The starting design is a nanobody modelled against an archaeal ester cyclase, with all three of its CDR loops resting on a largely nonpolar patch of target loops and helix.

Target sequence: MSIEDNKRIVLRFFEEGPSKGDLRAADELLAPNFALHTPLPSAPGIKGMNDVITACRSAFEHLNVTVEDMVAEEDKVAARFTARGIHKGAFMDLVPTGKSITMTGIEIFRIENGKIAELWGEANLLGLMQQLGILPPLGQ

Starting nanobody: DVQLQASGGGSVQAGGSLRLSCVASQNLSSNAIVGWYRQVPGSQRERVALIIFGLTAYAGSVEGRFTISRDNAKNSIYLQMNNLKPEDSAVYYCRAYSGKAYWGQGTQVTVSS

A model of the two together, with the target as the first chain:
């Protein structure tokens, strides 16, 4: 697979999963042994990925995830993204705040045989908690 | 299903300390969201302390006096309460979120002047 093919797979995953909520289409891009590494509480593997997408989409109306930039080398793609939405549903049992949020992050994808085999995700969760009013602004 | 059992409540004079414990019936993931809440009759349940994404957050009224902690090996969540005041009197509930929310049954804390 070329680096450009690997980037296309990652872009399609963002489109079908978090942006559209088409979990069947997103799962087709994942290897059967897919491994998920996320700071969010989740089950392992594909189930964990599906649970995270579902939780985010139920919590944030108009959830939109934009891929801002990608770099790729060998079997890995790093994608920098911005997620936006309106906090209208419970998010991990946090009461809806009605606030618009912007959260940035970076995910590294390992591609194997034309499928996503592994994902390491990190995001600005402190900034998100501050926007939701769970944590104070810096300096407290 | 996960069941949470809270304990360690009791009566204490103002200025005193108590340590609340909460034991989960099954292993929770290390990144489960855990917290302590309190409620007085006729009021809404108030979040007191929270561990979320490796960060701790406290209600302003208890910051500096209360410390939340967890011991994943013992499936336990703790609340150390120091310099207790009469207004800290309440039923205290532990909570965990790991895919879904689980609540303890509560433990009464009574602080007399």
């Amino acid at each position: 697979m070329s680096i450009e093919d690997n980037k296309r797979i990652v872009l399609r995953f963002f489109e079908e999963g978090p942006s559209k909520g088409d979990l069947r289409a997103a799962d087709e891009l994942l290897a059967p042994n897919f491994a998920l590494h996320t700071p969010l509480p989740s089950a392992p593997g594909i189930k964990g990925m599906n649970d995270v997408i579902t939780a985010c989409r139920s919590a944030f109306e108009h959830l939109n995830v934009t891929v801002e930039d990608m770099v790729a080398e060998e079997d890995k793609v790093a994608a920098r993204f911005t997620a936006r939405g309106i906090h209208k549903g419970a998010f991990m049992d946090l009461v809806p705040t009605g606030k618009s949020i912007t959260m940035t992050g970076i995910e590294i994808f390992r591609i194997e045989n034309g499928k996503i085999a592994e994902l390491w995700g990190e995001a600005n969760l402190l900034g998100l908690m501050q926007q939701l009013g769970i944590l104070p602004p810096l300096g407290q | 299903d996960v069941q949470l059992q809270a304990s360690g409540g009791g009566s204490v004079q103002a200025g005193g300390s108590l340590r609340l414990s909460c034991v989960a019936s099954q292993n929770l993931s290390s990144n489960a969201i855990v917290g302590w809440y309190r409620q007085v009759p006729g009021s809404q349940r108030e979040r007191v302390a929270l561990i979320i994404f490796g960060l701790t957050a406290y209600a302003g009224s208890v910051e500096g006096r209360f410390t939340i902690s967890r011991d994943n090996a013992k499936n336990s969540i703790y609340l150390q309460m120091n310099n207790l005041k009469p207004e800290d009197s309440a039923v205290y509930y532990c909570r965990a979120y790991s895919g879904k929310a689980y609540w303890g049954q509560g433990t009464q804390v009574t602080v007399s002047s």

Residues are numbered sequentially along each chain, not by an antibody scheme. In the binder's CDR1, N31 and I33 lie against the target's P41. In CDR2, I52, F53 and L55 cover the target's helical L125, L126 and M129. In CDR3, Y97 touches the target's P41 and M92, while R95 forms a salt bridge with the target's D93.

Every structure and outcome here comes from computation, not from experiment. Each trial makes one substitution in the binder and is compared with the parent sequence, the best design up to that point.

Problem: N31 hydrogen-bonds to the backbone of the target's P39 and L40 and touches P41. Does N31->K make the predicted association less stable?

Solution: No, the modelled association becomes more stable, and K31 enters the parent sequence. Lysine hydrogen-bonds to the backbone of the target's T38 and lies along P39 and P41. Its long carbon chain probably suits the proline rings while delivering a hydrogen-bond donor farther along the loop.

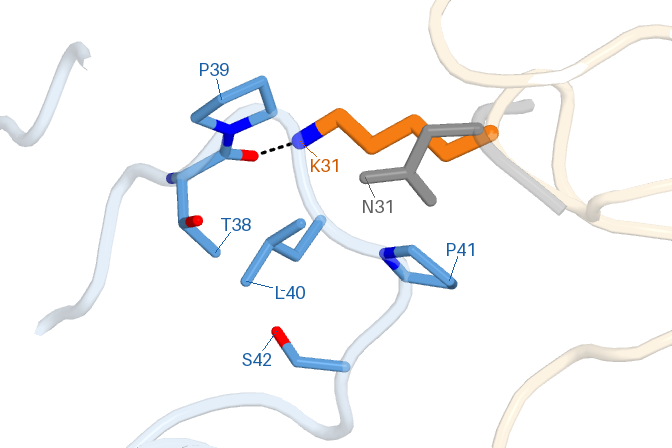
N31->K beside the target's T38 to S42, with the old side chain gray, the new one orange and target residues blue. Only one of the repeated predictions is pictured each time, with dashes for its possible hydrogen bonds; the description keeps to bonds found in a majority of the models.

Problem: G99, in CDR3, has no lasting contact with the target. Say whether G99->L raises predicted binding.

Solution: It does, by a wide margin, and L99 joins the parent sequence. Leucine reaches the target's S42, while binder R95 loses some contact with D93 but keeps the salt bridge. The gain may come from covering more surface, from steadying a flexible loop, or both.

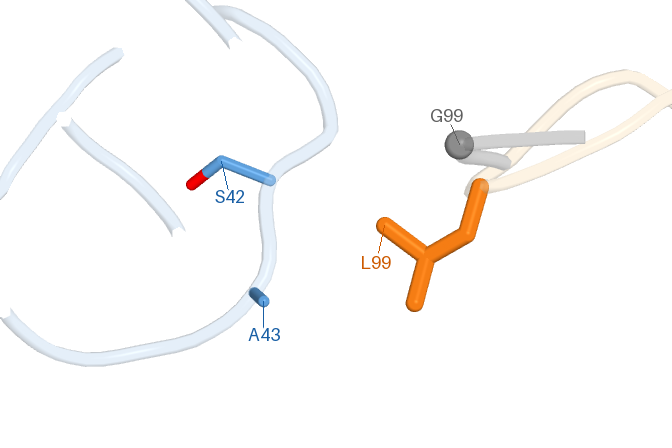
G99->L with the target's S42 and A43.

Problem: Y97 now rests against the target's M92 and D93. Does Y97->H strengthen the binder's modelled hold on the target?

Solution: No, predicted binding gets much weaker, so tyrosine stays. Histidine still meets M92 but loses D93, against which binder R95 now settles. The smaller, more polar ring probably covers this loop less well.

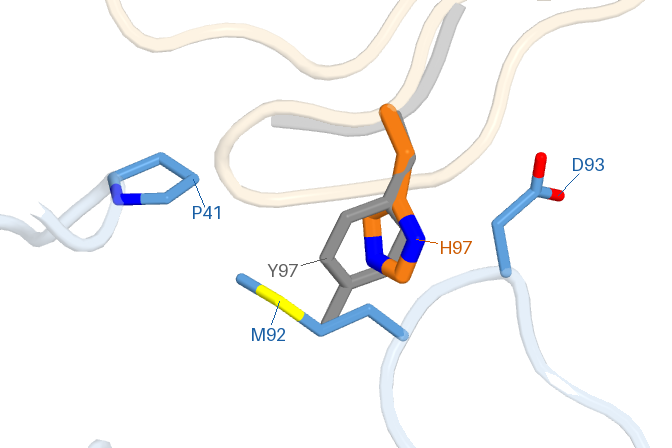
Y97->H with the target's P41, M92 and D93.

Problem: Y97->G removes the side chain that meets the target's M92 and D93. Does this variant enhance computed binding?

Solution: No, it greatly reduces computed binding and is dropped. Glycine makes no lasting contact, and the nanobody shifts. Binder K31 loses its hydrogen bond to T38 and its contact with P39 and L40, while binder L99 and W103 find the target's V52 and D93, respectively. The tyrosine seems to help position the whole binder.

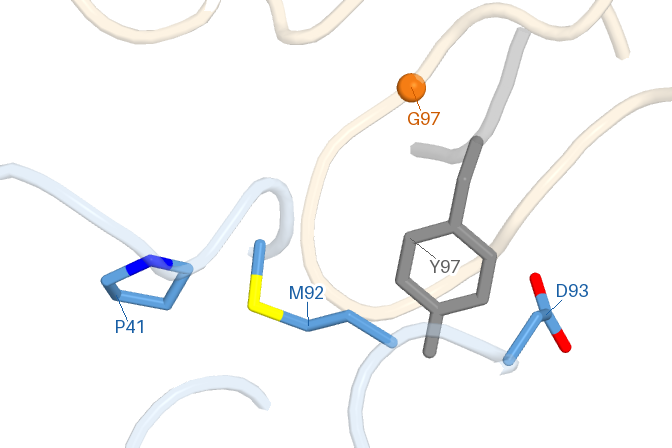
Y97->G with the target's P41, M92 and D93.

Problem: L50, in CDR2, only grazes the target's L94 and I134. True or false: L50->R would boost predicted affinity.

Solution: False; predicted affinity falls sharply, and leucine stays. The variant cannot be placed reliably on the target, so its contacts are unknown. A long, charged side chain plausibly fits poorly beside these nonpolar residues.

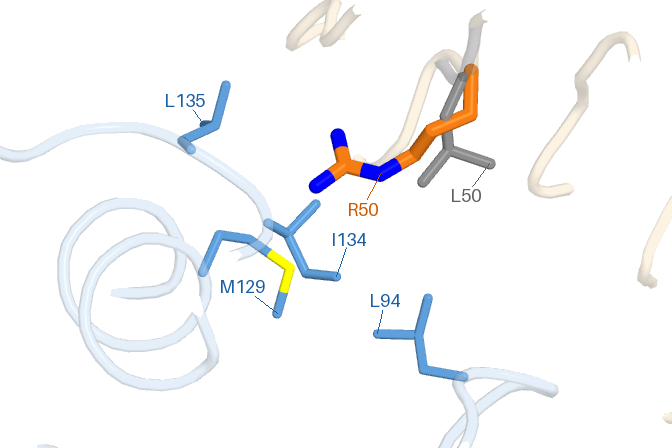
L50->R, laid onto the earlier design's pose, with the target's L94, M129, I134 and L135.

Problem: L99 leans on the target's S42. Is the L99->P variant expected to bind worse?

Solution: No, about equally in the prediction, and the parent sequence keeps leucine. Proline also touches S42, and binder R95 regains its closer contact with D93. Both residues are nonpolar and restrict the backbone more than glycine, which may be why either serves.

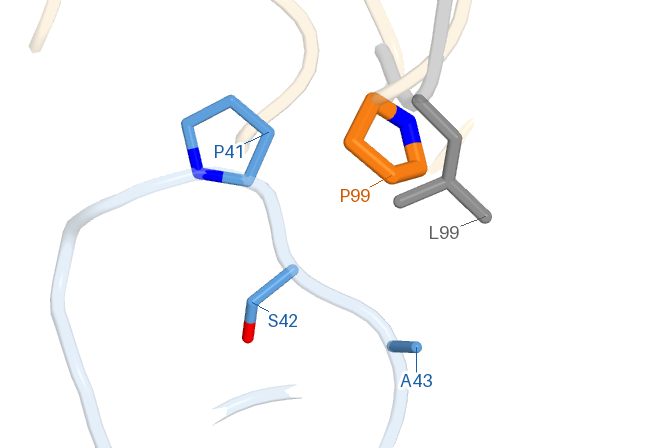
L99->P with the target's P41, S42 and A43.

Problem: Y97->N puts a small amide in place of the ring lying on the target's M92 and D93. Does it make the modelled association less stable?

Solution: Yes, the predicted association becomes far less stable, and Y97 remains. No dependable binding arrangement emerges. Together with histidine and glycine, this suggests that the position needs a large aromatic surface and that polarity is no replacement.

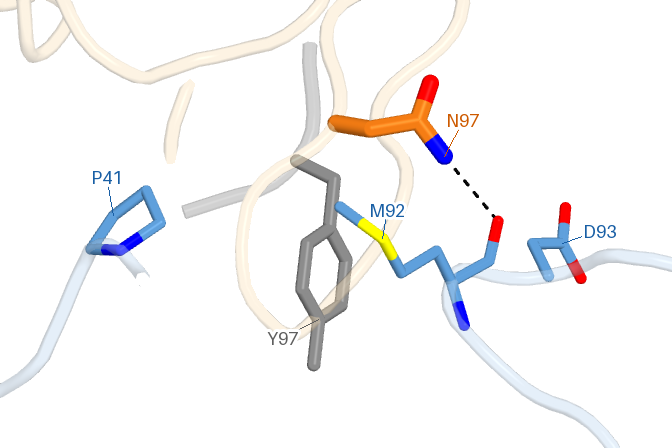
Y97->N with the target's P41, M92 and D93.

Problem: S98, in CDR3, just brushes the target's P41. Say whether S98->G raises predicted binding.

Solution: It doesn't; it lowers predicted binding greatly, so serine is kept. The variant has no trustworthy placement on the target. Losing so faint a contact does not explain this, but glycine may loosen the loop that presents binder Y97 and L99.

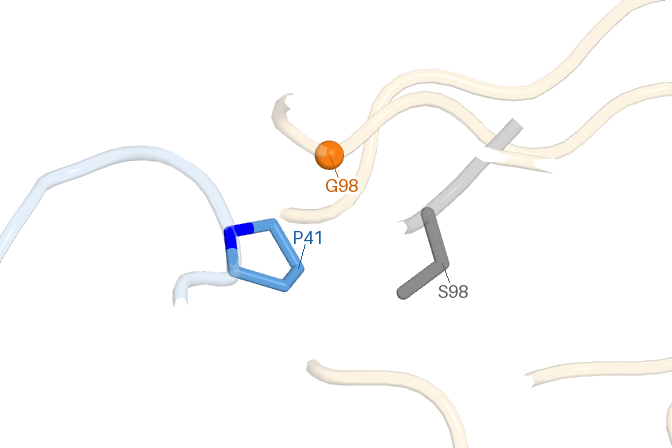
S98->G with the target's P41.

Problem: L55, in CDR2, sits against the target's L126, M129 and L135. Does L55->F strengthen the computed hold on the target?

Solution: No, predicted binding stays roughly where it was, and leucine is retained. Phenylalanine keeps L126 and L135 and trades M129 for L125. One nonpolar contact appears to compensate for the other.

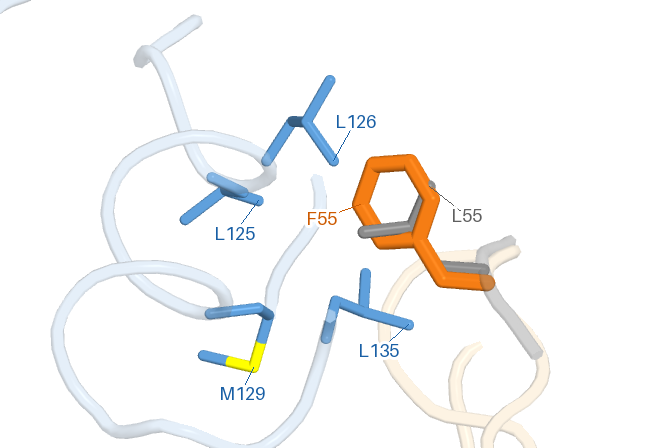
L55->F with the target's L125, L126, M129 and L135.

Problem: R95 makes the salt bridge to the target's D93. Does the R95->G variant enhance modelled binding?

Solution: No, it severely reduces modelled binding and is discarded. Glycine has no stable contact, and the binder moves. Its K31 leaves the target's P39 and L40, and its I52 leaves L94. New contacts from binder S29 to P41, I33 to L40 and Y37 to D93 do not make up the loss. The charge pair probably anchors the binder, though arginine's bulk may matter too.

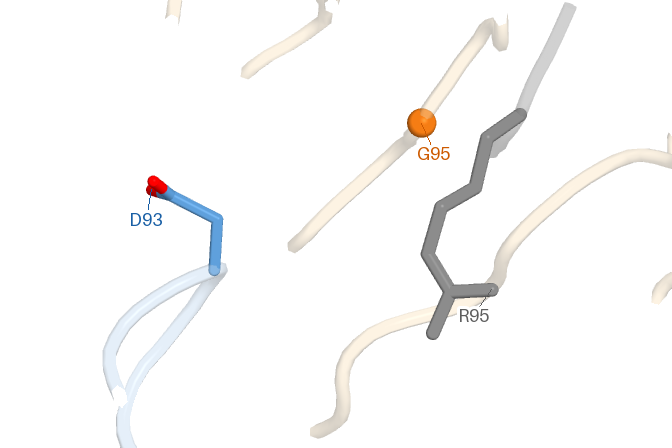
R95->G with the target's D93.

Problem: I33, in CDR1, presses against the target's M92. True or false: I33->S would boost predicted affinity.

Solution: True, predicted affinity goes up, and S33 becomes part of the parent sequence. Serine itself hardly reaches M92, but binder I52 and F53 now meet that methionine, and binder L99 gains the target's P41. Removing the branched side chain seems to let its neighbours settle closer.

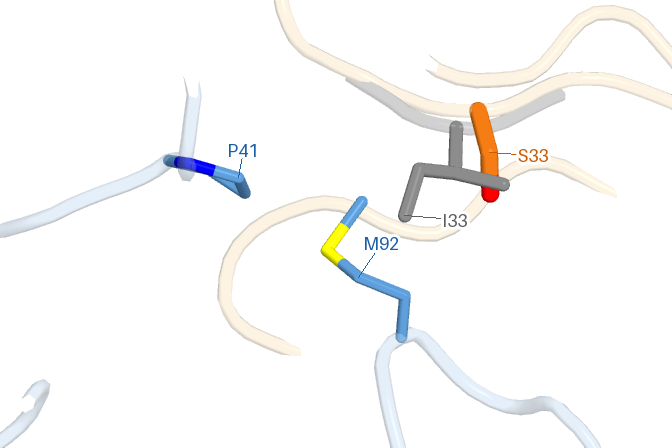
I33->S with the target's P41 and M92.

Problem: L50 still lies at the very edge of contact with the target's L94 and I134. Is the L50->M variant expected to bind worse?

Solution: Yes, it is predicted to bind worse, and L50 stays. Methionine makes firmer contact with L94, and binder R95 gains contact with D93, so the contacts do not explain the decline. Since arginine also fares badly, leucine's compact shape may fit better than a longer, flexible chain.

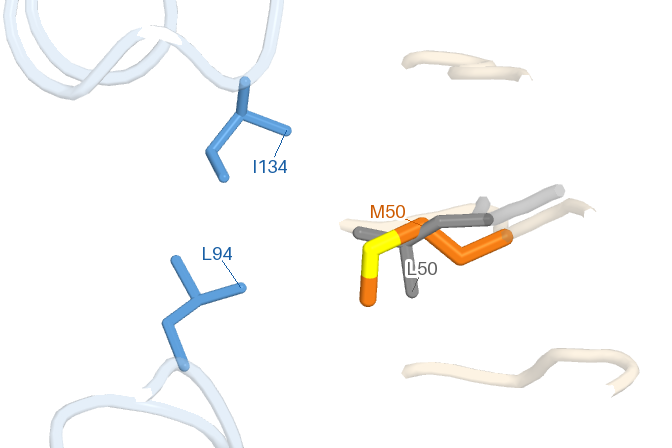
L50->M with the target's L94 and I134.

Problem: S98 remains in light contact with the target's P41. Does S98->N make the predicted association less stable?

Solution: No, computed stability is about the same, and the parent sequence is unchanged. Asparagine skims P41 as serine does. Set beside the glycine result, this suggests that the position matters more for loop shape than for contact.

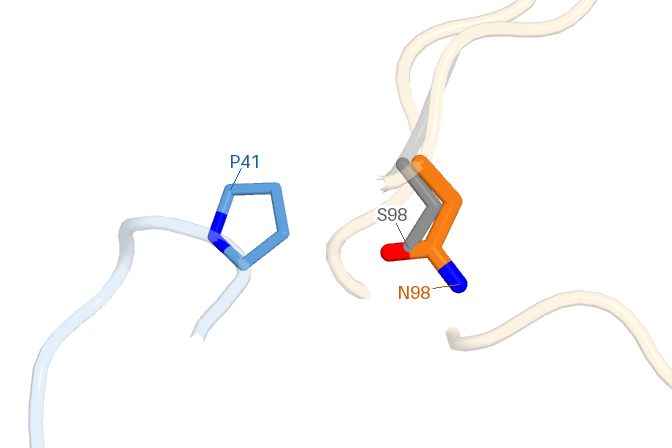
S98->N with the target's P41.

Problem: With S33 now in the parent sequence, L55 still touches the target's L126, M129 and L135. Say whether L55->F raises predicted binding in this setting.

Solution: It doesn't; predicted binding is flat, and leucine stays. Phenylalanine keeps those partners and adds L125, but binder A57 loses the target's L135. The larger ring seems to redistribute contact without improving the fit.

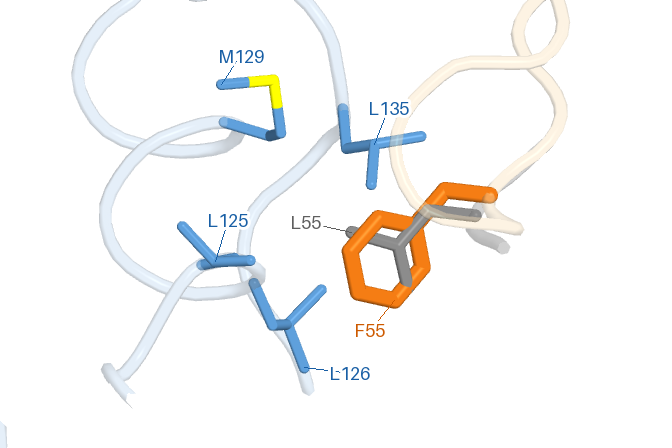
L55->F with the target's L125, L126, M129 and L135.

Problem: K31 hydrogen-bonds to the backbone of the target's T38 and lies along P39 and P41. Does K31->E strengthen the modelled hold on the target?

Solution: No, predicted binding gets far weaker, so lysine remains. Glutamate touches P39, L40 and P41 but loses the hydrogen bond. Lysine and asparagine can both donate to backbone carbonyl oxygens, whereas a negative carboxylate cannot and is probably repelled by them.

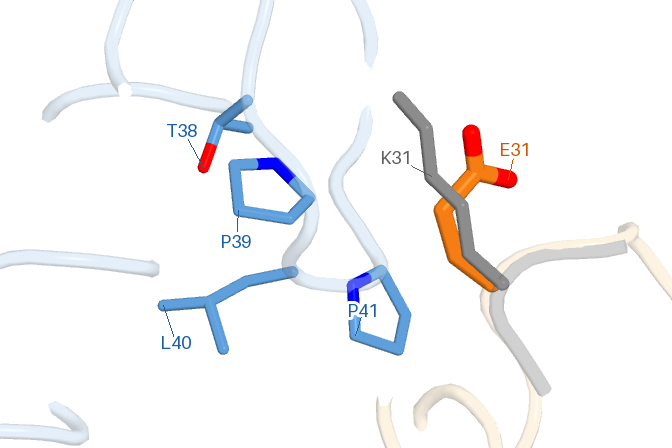
K31->E with the target's T38, P39, L40 and P41.

The best design overall carries N31->K, I33->S and G99->L. It is predicted to bind far better than the start, and its interface is modelled with confidence.

Final nanobody: DVQLQASGGGSVQAGGSLRLSCVASQNLSSKASVGWYRQVPGSQRERVALIIFGLTAYAGSVEGRFTISRDNAKNSIYLQMNNLKPEDSAVYYCRAYSLKAYWGQGTQVTVSS

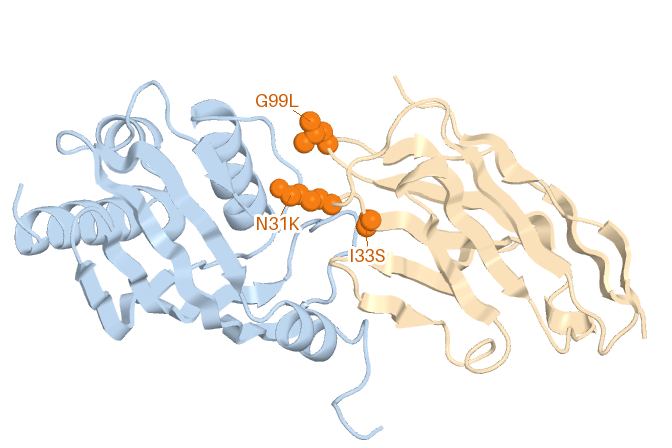
The final complex, with the target pale blue, the binder pale orange and the side chains that differ from the start as orange spheres.

For this target, the predictions favor a nonpolar core with polar anchors around it. Binder I52, F53, L55 and A57 cover the hydrophobic surface that includes the target's M92, L125, L126, M129 and L135, although of these only position 55 is varied, and it accepts leucine or phenylalanine. The target's M92 and D93 are best met by a large aromatic at binder position 97 and a positive arginine at 95. The target loop from T38 to S42 favors a long hydrogen-bond donor at binder position 31 and leucine or proline at 99. A small serine at 33 appears to leave room for neighbouring side chains, and serine or asparagine serves at 98.

The predictions disfavor a negative charge at binder position 31, smaller side chains at 97, arginine or methionine in place of L50, and glycine at 95, 97, 98 or 99.